The target is a PLP-dependent selenocysteine lyase from Pseudomonadota, possibly a single domain of it.

Target sequence: MVDKTEELYSAVARLIRCFPEEVAFLENATRAWDLAFYSIQFKPGDKILTCNSEYASNYLAFLHRAKHTGVVIDVIQDDKYGQLDISDLERKIDKRVKLIAITHIPTQGGLINPAQEVGKISKTYHILYLLDTTQSIGQLPINIQDIGCDFLCATGRKFLRGPRGTGFLYVRKAILDEIEPPFINLHAA

Starting binder: FNYDILIEDKDGEEVTLREFLEKIFPGDEEEIEEILDFLKEKNIDDEEIKEIMKALMEFFNNR

The two are predicted to dock like this:
């Protein structure tokens, strides 16, 4: 008999098209995002690229990390439609950039940031990519293979009312050895 | 933990941390509570709170 816990990991893995061992459940989406972000090591002068439409709580974490590690926050401009400007993102890429951290759908109506194009860039330049899907999960099809992020945080609150809380985290298996040990056993978390 | 601190707003008035956040996020109790919880969890001291809150306000005022 398949364990009901294993069924939850498999269901999320099918929803976003990843492996069950790449999924962890947490109290809420904010906890999932925090676990991902604080697992990343920064040196003074490293850069985080983020969108202008970023959530307050995520930006607060950037400010806290900057104070304590010396990482620099660089905000990618909006294009004329209010979306993340891919050309500005490309202009801001240099060897200091450690992380691109963006929100897929900001809370204000209709705006969808180009998560797949960001993923192509993050892959090309080998930069870590954290995507916040709190508002997009269950609203848009999410295929991890098309997006190409290394971390995805999400809420199951609208569509997944699991007993383990309302948040889940995806971490790309290939990067698990490159981050803090707390991610070694995501499936068992 | 000391979240009764007074923060100077853009008009030079000293307000509580919650009042400051309500000016940025009016009526958004969930966002405000998440921010307060973050500050408690990270055990951020009073002077760092003031710095972070001003930077947060500047970010939101400029977008």
């Amino acid at each position: 008999m398949v364990d009901k816990t294993e069924e939850l990991y498999s269901a999320v893995a099918r929803l976003i098209r990843c492996f069950p061992e790449e999924v962890a459940f947490l109290e809420n989406a904010t906890r999932a995002w925090d676990l991902a972000f604080y697992s990343i090591q920064f040196k003074p002068g490293d850069k985080i690229l983020t969108c202008n439409s970023e959530y307050a709580s995520n930006y607060l974490a950037f400010l806290h990390r900057a104070k304590h590690t010396g990482v620099v926050i660089d905000v990618i401009q909006d294009d004329k439609y209010g979306q993340l400007d891919i050309s500005d993102l490309e202009r801001k890429i240099d060897k200091r950039v450690k992380l691109i951290a963006i929100t897929h759908i900001p809370t204000q109506g209709g705006l969808i940031n180009p998560a797949q194009e960001v993923g192509k860039i993050s892959k090309t330049y080998h930069i870590l990519y954290l995507l916040d899907t709190t508002q997009s999960i269950g609203q848009l099809p999410i295929n991890i293979q098309d997006i190409g992020c290394d971390f995805l945080c999400a809420t199951g609150r609208k569509f997944l009312r699991g007993p383990r809380g309302t948040g889940f985290l995806y971490v790309r298996k290939a990067i698990l050895d490159e981050i803090e040990p707390p991610f070694i056993n995501l499936h068992a978390a | 933990f000391n979240y009764d601190i007074l923060i100077e707003d853009k008009d030079g008035e000293e307000v509580t941390l919650r009042e400051f956040l309500e000016k940025i996020f009016p009526g958004d109790e969930e966002e405000i509570e998440e921010i307060l919880d973050f500050l408690k969890e990270k055990n951020i001291d009073d002077e760092e709170i003031k710095e972070i809150m001003k930077a947060l306000m500047e970010f939101f005022n400029n977008r």

All structures and binding effects described here are computed predictions, not measurements.

## Round 1

What happens on changing the binder's isoleucine 35 to phenylalanine, methionine 53 to leucine and phenylalanine 59 to glutamine? Ile35 rests on target Leu60, which Met53 only grazes, and Phe59 lies against target Asn52, Tyr59 and Val75.

Result: The design is predicted to bind much more weakly, and the starting binder remains the parent sequence. No reliable bound arrangement emerges, so neither contacts nor individual edits can be assessed.

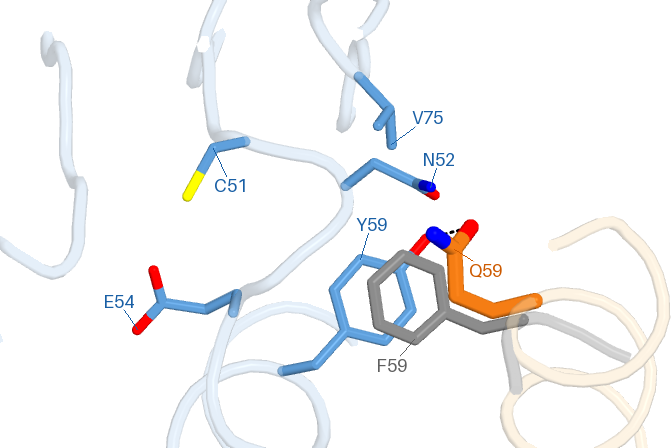
Phenylalanine 59 to glutamine near target Asn52, Tyr59 and Val75, with the old side chain gray, the new one orange and target residues blue. Here and below, any dashes link polar atoms that lie close in one sampled model; the text follows the consensus of the predictions, so the two can differ.

## Round 2

Binder Glu41 forms a salt bridge with target Arg31 but sits near the similarly charged target Asp34. What does changing glutamate 41 to arginine do?

Result: The edit is computed to be favorable and enters the parent sequence. Arg41 pairs with target Asp34 and lies against target Arg31, which gains a salt bridge from binder Asp37. The new pairings probably outweigh the repulsion between the arginines.

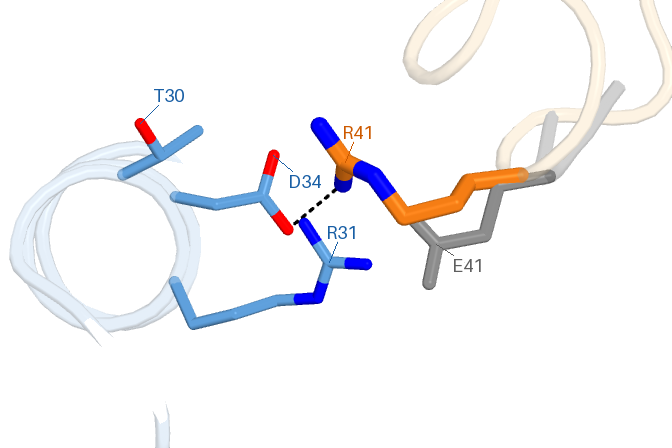
Glutamate 41 to arginine, beside target Arg31 and Asp34.

## Round 3

Binder Phe38 nestles among target Tyr38, Leu60, Ala61 and His64. How does changing phenylalanine 38 to methionine fare?

Result: This is a far poorer predicted binder, and the parent sequence stands. Met38 loses target His64 while keeping the other partners, and new contacts at target Ala56, Ser57 and Leu60 do not compensate. A flexible chain likely fills this site less well than a flat ring.

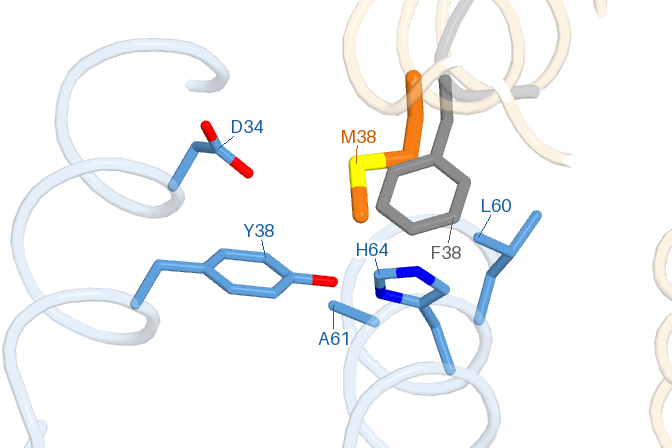
Phenylalanine 38 to methionine, among target Tyr38, Leu60, Ala61 and His64.

## Round 4

What follows from changing the binder's aspartate 37 to methionine, where Asp37 pairs with target Arg31?

Result: Predicted binding is essentially unchanged, and the edit is not kept. Met37 has no lasting contact with the target, which suggests that this salt bridge contributes little by itself.

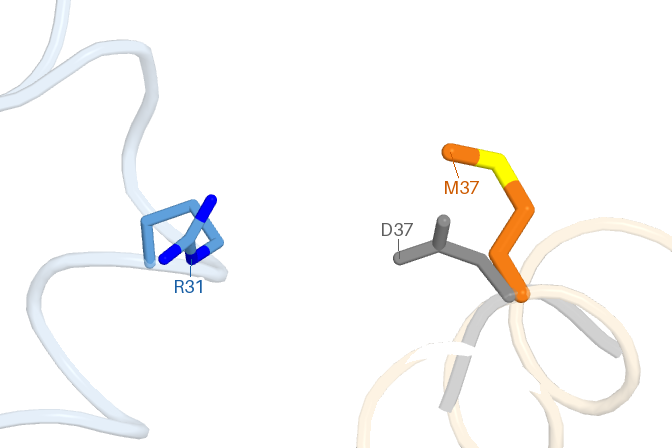
Aspartate 37 to methionine, near target Arg31.

## Round 5

Binder Phe59 touches target Asn52, Tyr59 and Val75. What is the effect of changing phenylalanine 59 to leucine?

Result: The edit is predicted to destabilize the complex greatly and is dropped. Leu59 reaches only target Tyr59, and binder Arg63 stops resting on target Asn52. Reduced packing may contribute, though contacts alone need not explain so large a loss.

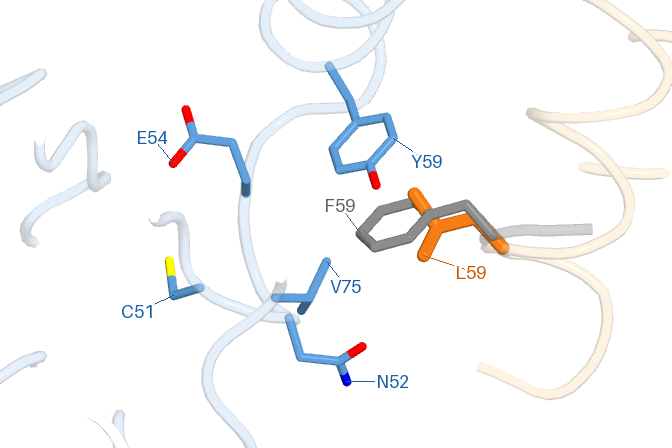
Phenylalanine 59 to leucine, near target Asn52, Tyr59 and Val75.

## Round 6

What about the binder's lysine 42 to glutamate with phenylalanine 59 to asparagine? Lys42 pairs with target Asp34 and lies along target Tyr38 and His64, while Phe59 meets target Asn52, Tyr59 and Val75.

Result: The pair is predicted to bind far worse and is discarded. Glu42 merely brushes target Tyr38 and His64, Asn59 keeps only target Tyr59, and the salt bridge from binder Asp37 to target Arg31 disappears. Target Asp34 may repel the new glutamate, but neither edit's share is known.

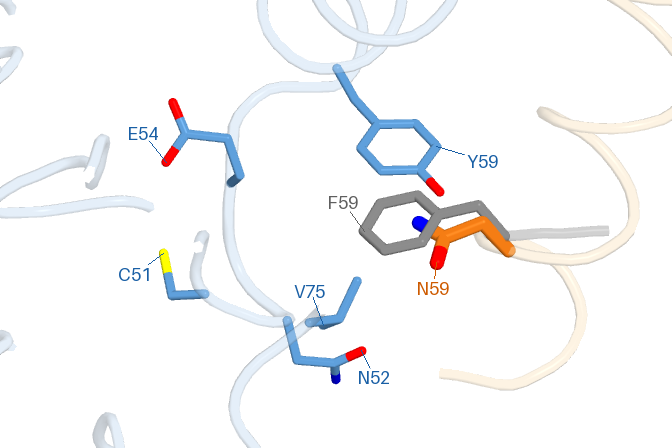
Phenylalanine 59 to asparagine, near target Asn52, Tyr59 and Val75.

## Round 7

Binder Leu39 has no persistent target contact. What comes of changing leucine 39 to glutamate?

Result: Predicted binding is much weaker, so Leu39 stays. Glu39 also makes no lasting contact, yet binder Asp37 and Lys42 lose their salt bridges to target Arg31 and Asp34, respectively. The leucine may support the binder's own core, where a charge could shift the second helix.

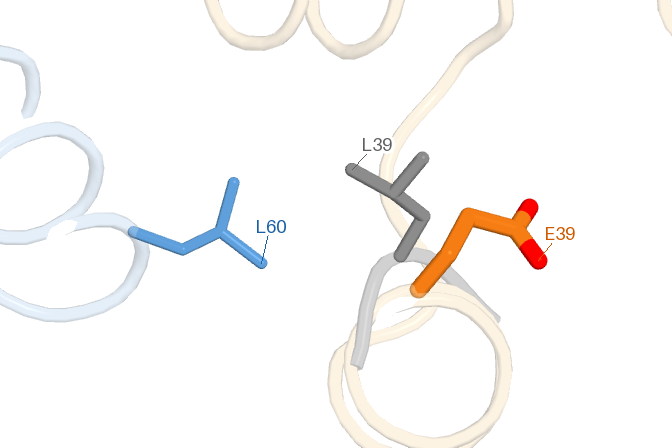
Leucine 39 to glutamate, near target Leu60.

## Round 8

How does the binder respond to alanine 55 to glutamate plus phenylalanine 59 to valine? Ala55 touches target Leu63, and Phe59 touches target Asn52, Tyr59 and Val75.

Result: It is predicted to bind more tightly and becomes the parent sequence. Glu55 retains target Leu63, and Val59 meets only target Tyr59. Elsewhere, binder Glu31 gains hydrogen bonds to target Ser57 and the Ala56 backbone, and binder Ile35 reaches Ser57.

The binder may have settled closer to this patch. Leucine at 59 also kept only target Tyr59, so that position's contacts do not explain the difference, and neither edit can take sole credit.

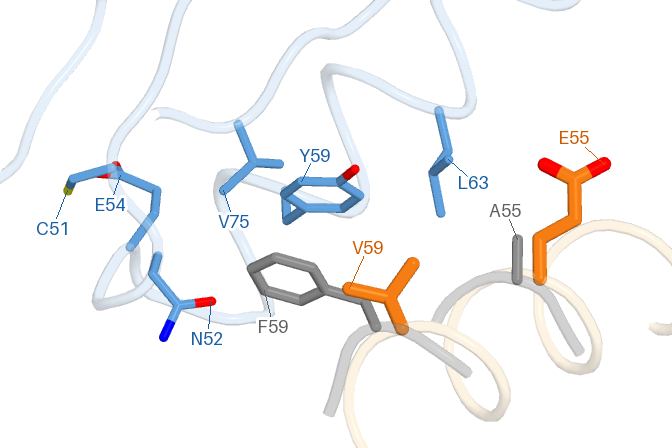
Phenylalanine 59 to valine and alanine 55 to glutamate, near target Asn52, Tyr59, Leu63 and Val75.

## Round 9

Binder Ile35 sits on target Ser57 and Leu60, whereas Asn61 has no regular partner there. What if the edits are isoleucine 35 to valine and asparagine 61 to glutamate?

Result: Together they are computed to be unfavorable and are not retained. Val35 holds target Leu60 but not Ser57, which also loses its side-chain hydrogen bond with binder Glu31. Glu61 finds no partner. Valine's shorter reach is a plausible cause, though untested alone.

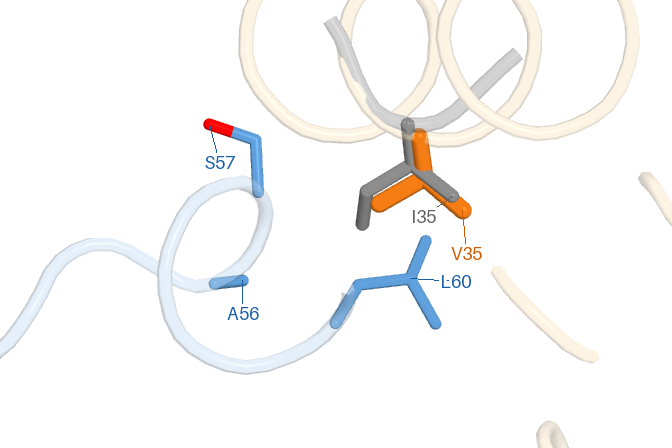
Isoleucine 35 to valine, beside target Ala56, Ser57 and Leu60.

## Round 10

Where do the binder's glutamate 34 to aspartate and phenylalanine 38 to valine lead? Glu34 hydrogen-bonds to target Thr30, and Phe38 contacts target Tyr38, Leu60, Ala61 and His64.

Result: The design is a poorer predicted binder than the parent sequence, which stays. The binder's Asp34 loses the hydrogen bond, Val38 keeps only target Leu60, and packing around Leu60 rearranges. Both replacements are probably too short to reach the original partners.

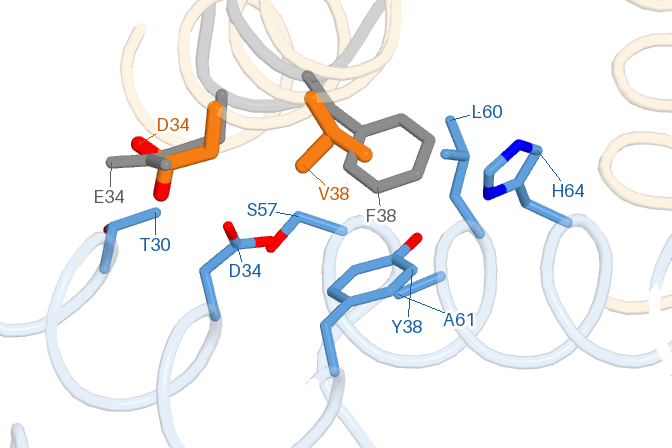
Phenylalanine 38 to valine and glutamate 34 to aspartate, near target Thr30, Tyr38, Leu60 and His64.

## Round 11

Binder Phe60 lies on target Ala56 and Tyr59. Does changing phenylalanine 60 to tryptophan make a difference?

Result: The design is predicted to bind about equally well, and Phe60 remains. Trp60 touches the same residues, so the larger ring apparently fits without adding useful contact.

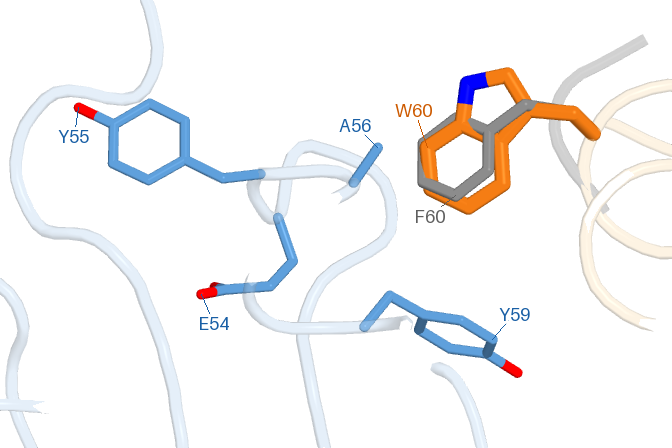
Phenylalanine 60 to tryptophan, beside target Ala56 and Tyr59.

## Round 12

What do the binder's lysine 23 to arginine, glutamate 31 to methionine and isoleucine 52 to leucine do together? Lys23 has no stable target contact, Glu31 hydrogen-bonds to target Ala56 and Ser57, and Ile52 touches target Leu60, Leu63 and His64.

Result: The set is predicted to stabilize the complex, and all three edits join the parent sequence. Arg23 stays out of contact, Met31 lies on target Ala56 and Ser57, and Leu52 exchanges target His64 for Lys67. Binder Glu34 now hydrogen-bonds to target Ser57, and binder Glu55 pairs with target Lys67.

Methionine may cover the small target residues without the cost of burying a charge, though no edit's contribution is isolated.

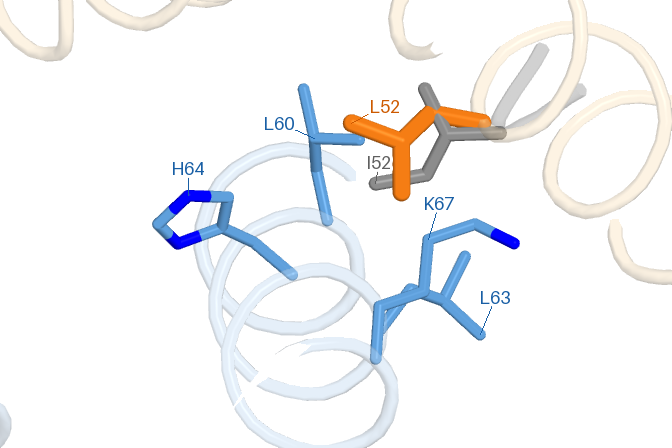
Isoleucine 52 to leucine, among target Leu60, Leu63, His64 and Lys67.

## Round 13

How do the binder's glutamate 34 to serine, isoleucine 35 to asparagine and phenylalanine 60 to methionine fare? Glu34 hydrogen-bonds to target Thr30 and Ser57, Ile35 touches target Ser57 and Leu60, and Phe60 covers target Ala56 and Tyr59.

Result: The combination is computed to be strongly unfavorable and is set aside. Ser34 loses target Thr30, and Met60 loses target Tyr59. Asn35 keeps its neighbors but puts a polar amide against target Leu60, probably a poor match. Any of these could contribute.

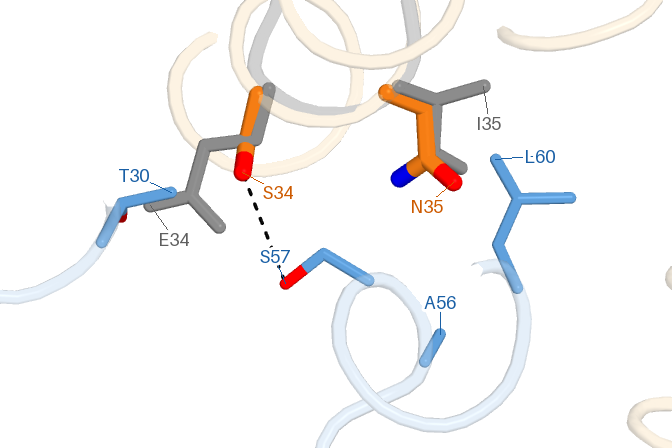
Isoleucine 35 to asparagine and glutamate 34 to serine, near target Thr30, Ser57 and Leu60.

## Round 14

Binder Lys42 forms a salt bridge with target Asp34 and rests on target Tyr38. What does changing lysine 42 to isoleucine bring?

Result: The variant is predicted to bind more weakly, so Lys42 stays. Ile42 gives up these partners for target His64, which loses contact with binder Phe38 and Ile44. Together with round 6, this suggests that the position suits a long, positively charged side chain.

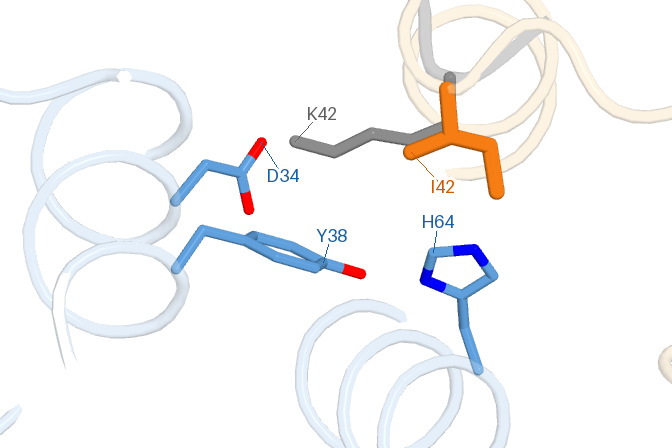
Lysine 42 to isoleucine, near target Asp34, Tyr38 and His64.

## Round 15

What results from the binder's phenylalanine 25 to isoleucine, isoleucine 44 to leucine and glutamate 55 to alanine? Phe25 touches target Ala56, Ile44 touches target His64, and Glu55 lies on target Leu63 while pairing with target Lys67.

Result: A much poorer predicted binder emerges, and the parent sequence holds. Ile25 scarcely reaches target Ala56, while Leu44 keeps His64. Ala55 keeps target Leu63 but cannot form the salt bridge, and binder Leu52 also leaves Lys67. Looser contact at both Ala56 and Lys67 may be responsible.

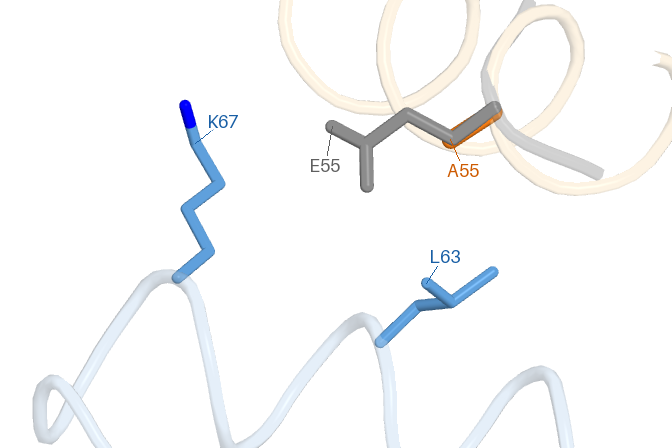
Glutamate 55 to alanine, beside target Leu63 and Lys67.

## Round 16

Binder Glu34 hydrogen-bonds to target Thr30 and Ser57. How does changing glutamate 34 to tryptophan turn out?

Result: It is predicted to bind worse and is not adopted. Trp34 leans on target Ser57 without those hydrogen bonds. Aspartate, serine and tryptophan all lose the bond to Thr30, suggesting that glutamate's length and ability to accept hydrogen bonds both matter.

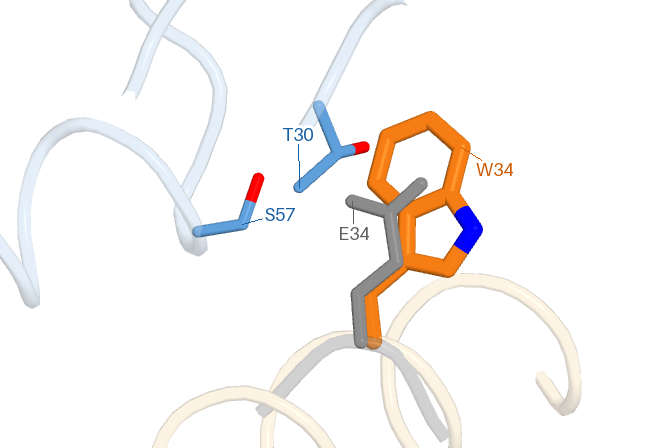
Glutamate 34 to tryptophan, beside target Thr30 and Ser57.

## Round 17

What about the binder's phenylalanine 38 to serine, methionine 53 to isoleucine and leucine 56 to alanine? Phe38 meets target Tyr38, Leu60, Ala61 and His64, Met53 touches target Leu60, and Leu56 touches target Leu63.

Result: These edits are predicted to destabilize the complex severely and are dropped. The binder has no dependable placement, leaving no contacts to interpret. Removing so much nonpolar bulk plausibly undermines the interface, the binder's fold, or both.

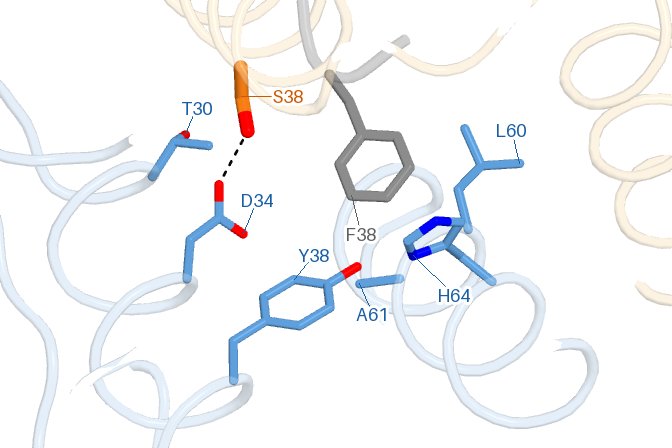
Phenylalanine 38 to serine, near target Tyr38, Leu60, Ala61 and His64.

## Round 18

What follows the binder's phenylalanine 38 to tyrosine, glutamate 51 to aspartate and leucine 52 to phenylalanine? Phe38 sits among target Tyr38, Leu60, Ala61 and His64, Glu51 pairs with target Lys67, and Leu52 touches target Leu60, Leu63 and Lys67.

Result: Predicted binding is far worse, and the parent sequence is kept. The binder docks differently, with its Tyr38 on target Tyr59, Phe52 on target Leu60 alone, and Asp51 unpaired. The added hydroxyl or the bulkier residue at 52 may crowd the original fit.

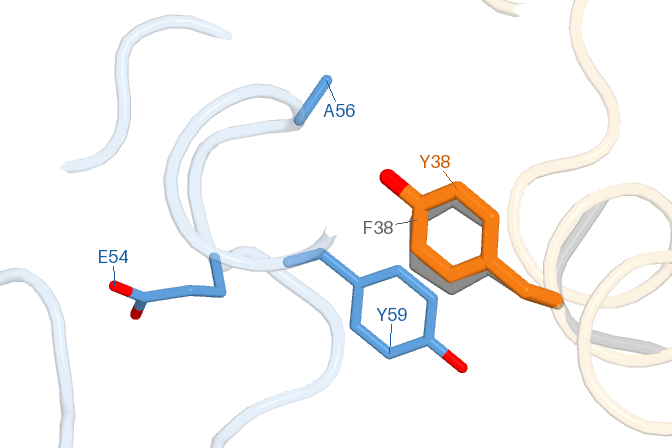
Phenylalanine 38 to tyrosine, with the old binder overlaid on the new pose, near target Glu54, Ala56 and Tyr59.

## The overall design and the target's preferences

The best design, from round 12, carries Arg23, Met31, Arg41, Leu52, Glu55 and Val59. It is predicted to bind far better than the starting binder, with a confidently modelled interface.

Final binder: FNYDILIEDKDGEEVTLREFLERIFPGDEEMIEEILDFLKRKNIDDEEIKELMKELMEVFNNR

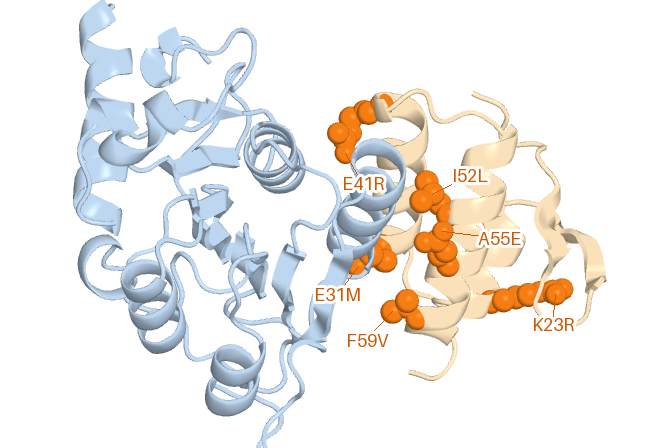
The whole final complex, with the target pale blue, the binder pale orange and side chains that differ from the start as orange spheres.

The predictions favor a nonpolar center on the binder's second and third helices. Binder Phe38 fills the site formed by target Tyr38, Leu60, Ala61 and His64, and every design replacing it has poorer predicted binding. Binder Ile35, Leu52, Met53 and Leu56 cover target Leu60 and Leu63. Binder Phe25, Met31 and an aromatic residue at 60 cover target Ala56. Valine at binder position 59 is favored in combination with Glu55, whereas leucine alone is not.

Around this center, the predictions favor long polar side chains on the binder: Glu34 for target Thr30 and Ser57, Arg41 and Lys42 for target Asp34, and Glu51 and Glu55 for target Lys67, although the evidence for that last pair comes only from combined edits. They argue against shrinking the central nonpolar residues or making them polar, removing the positive charge at binder position 42, and placing glutamate at binder position 39, even though its leucine has no steady hold on the target.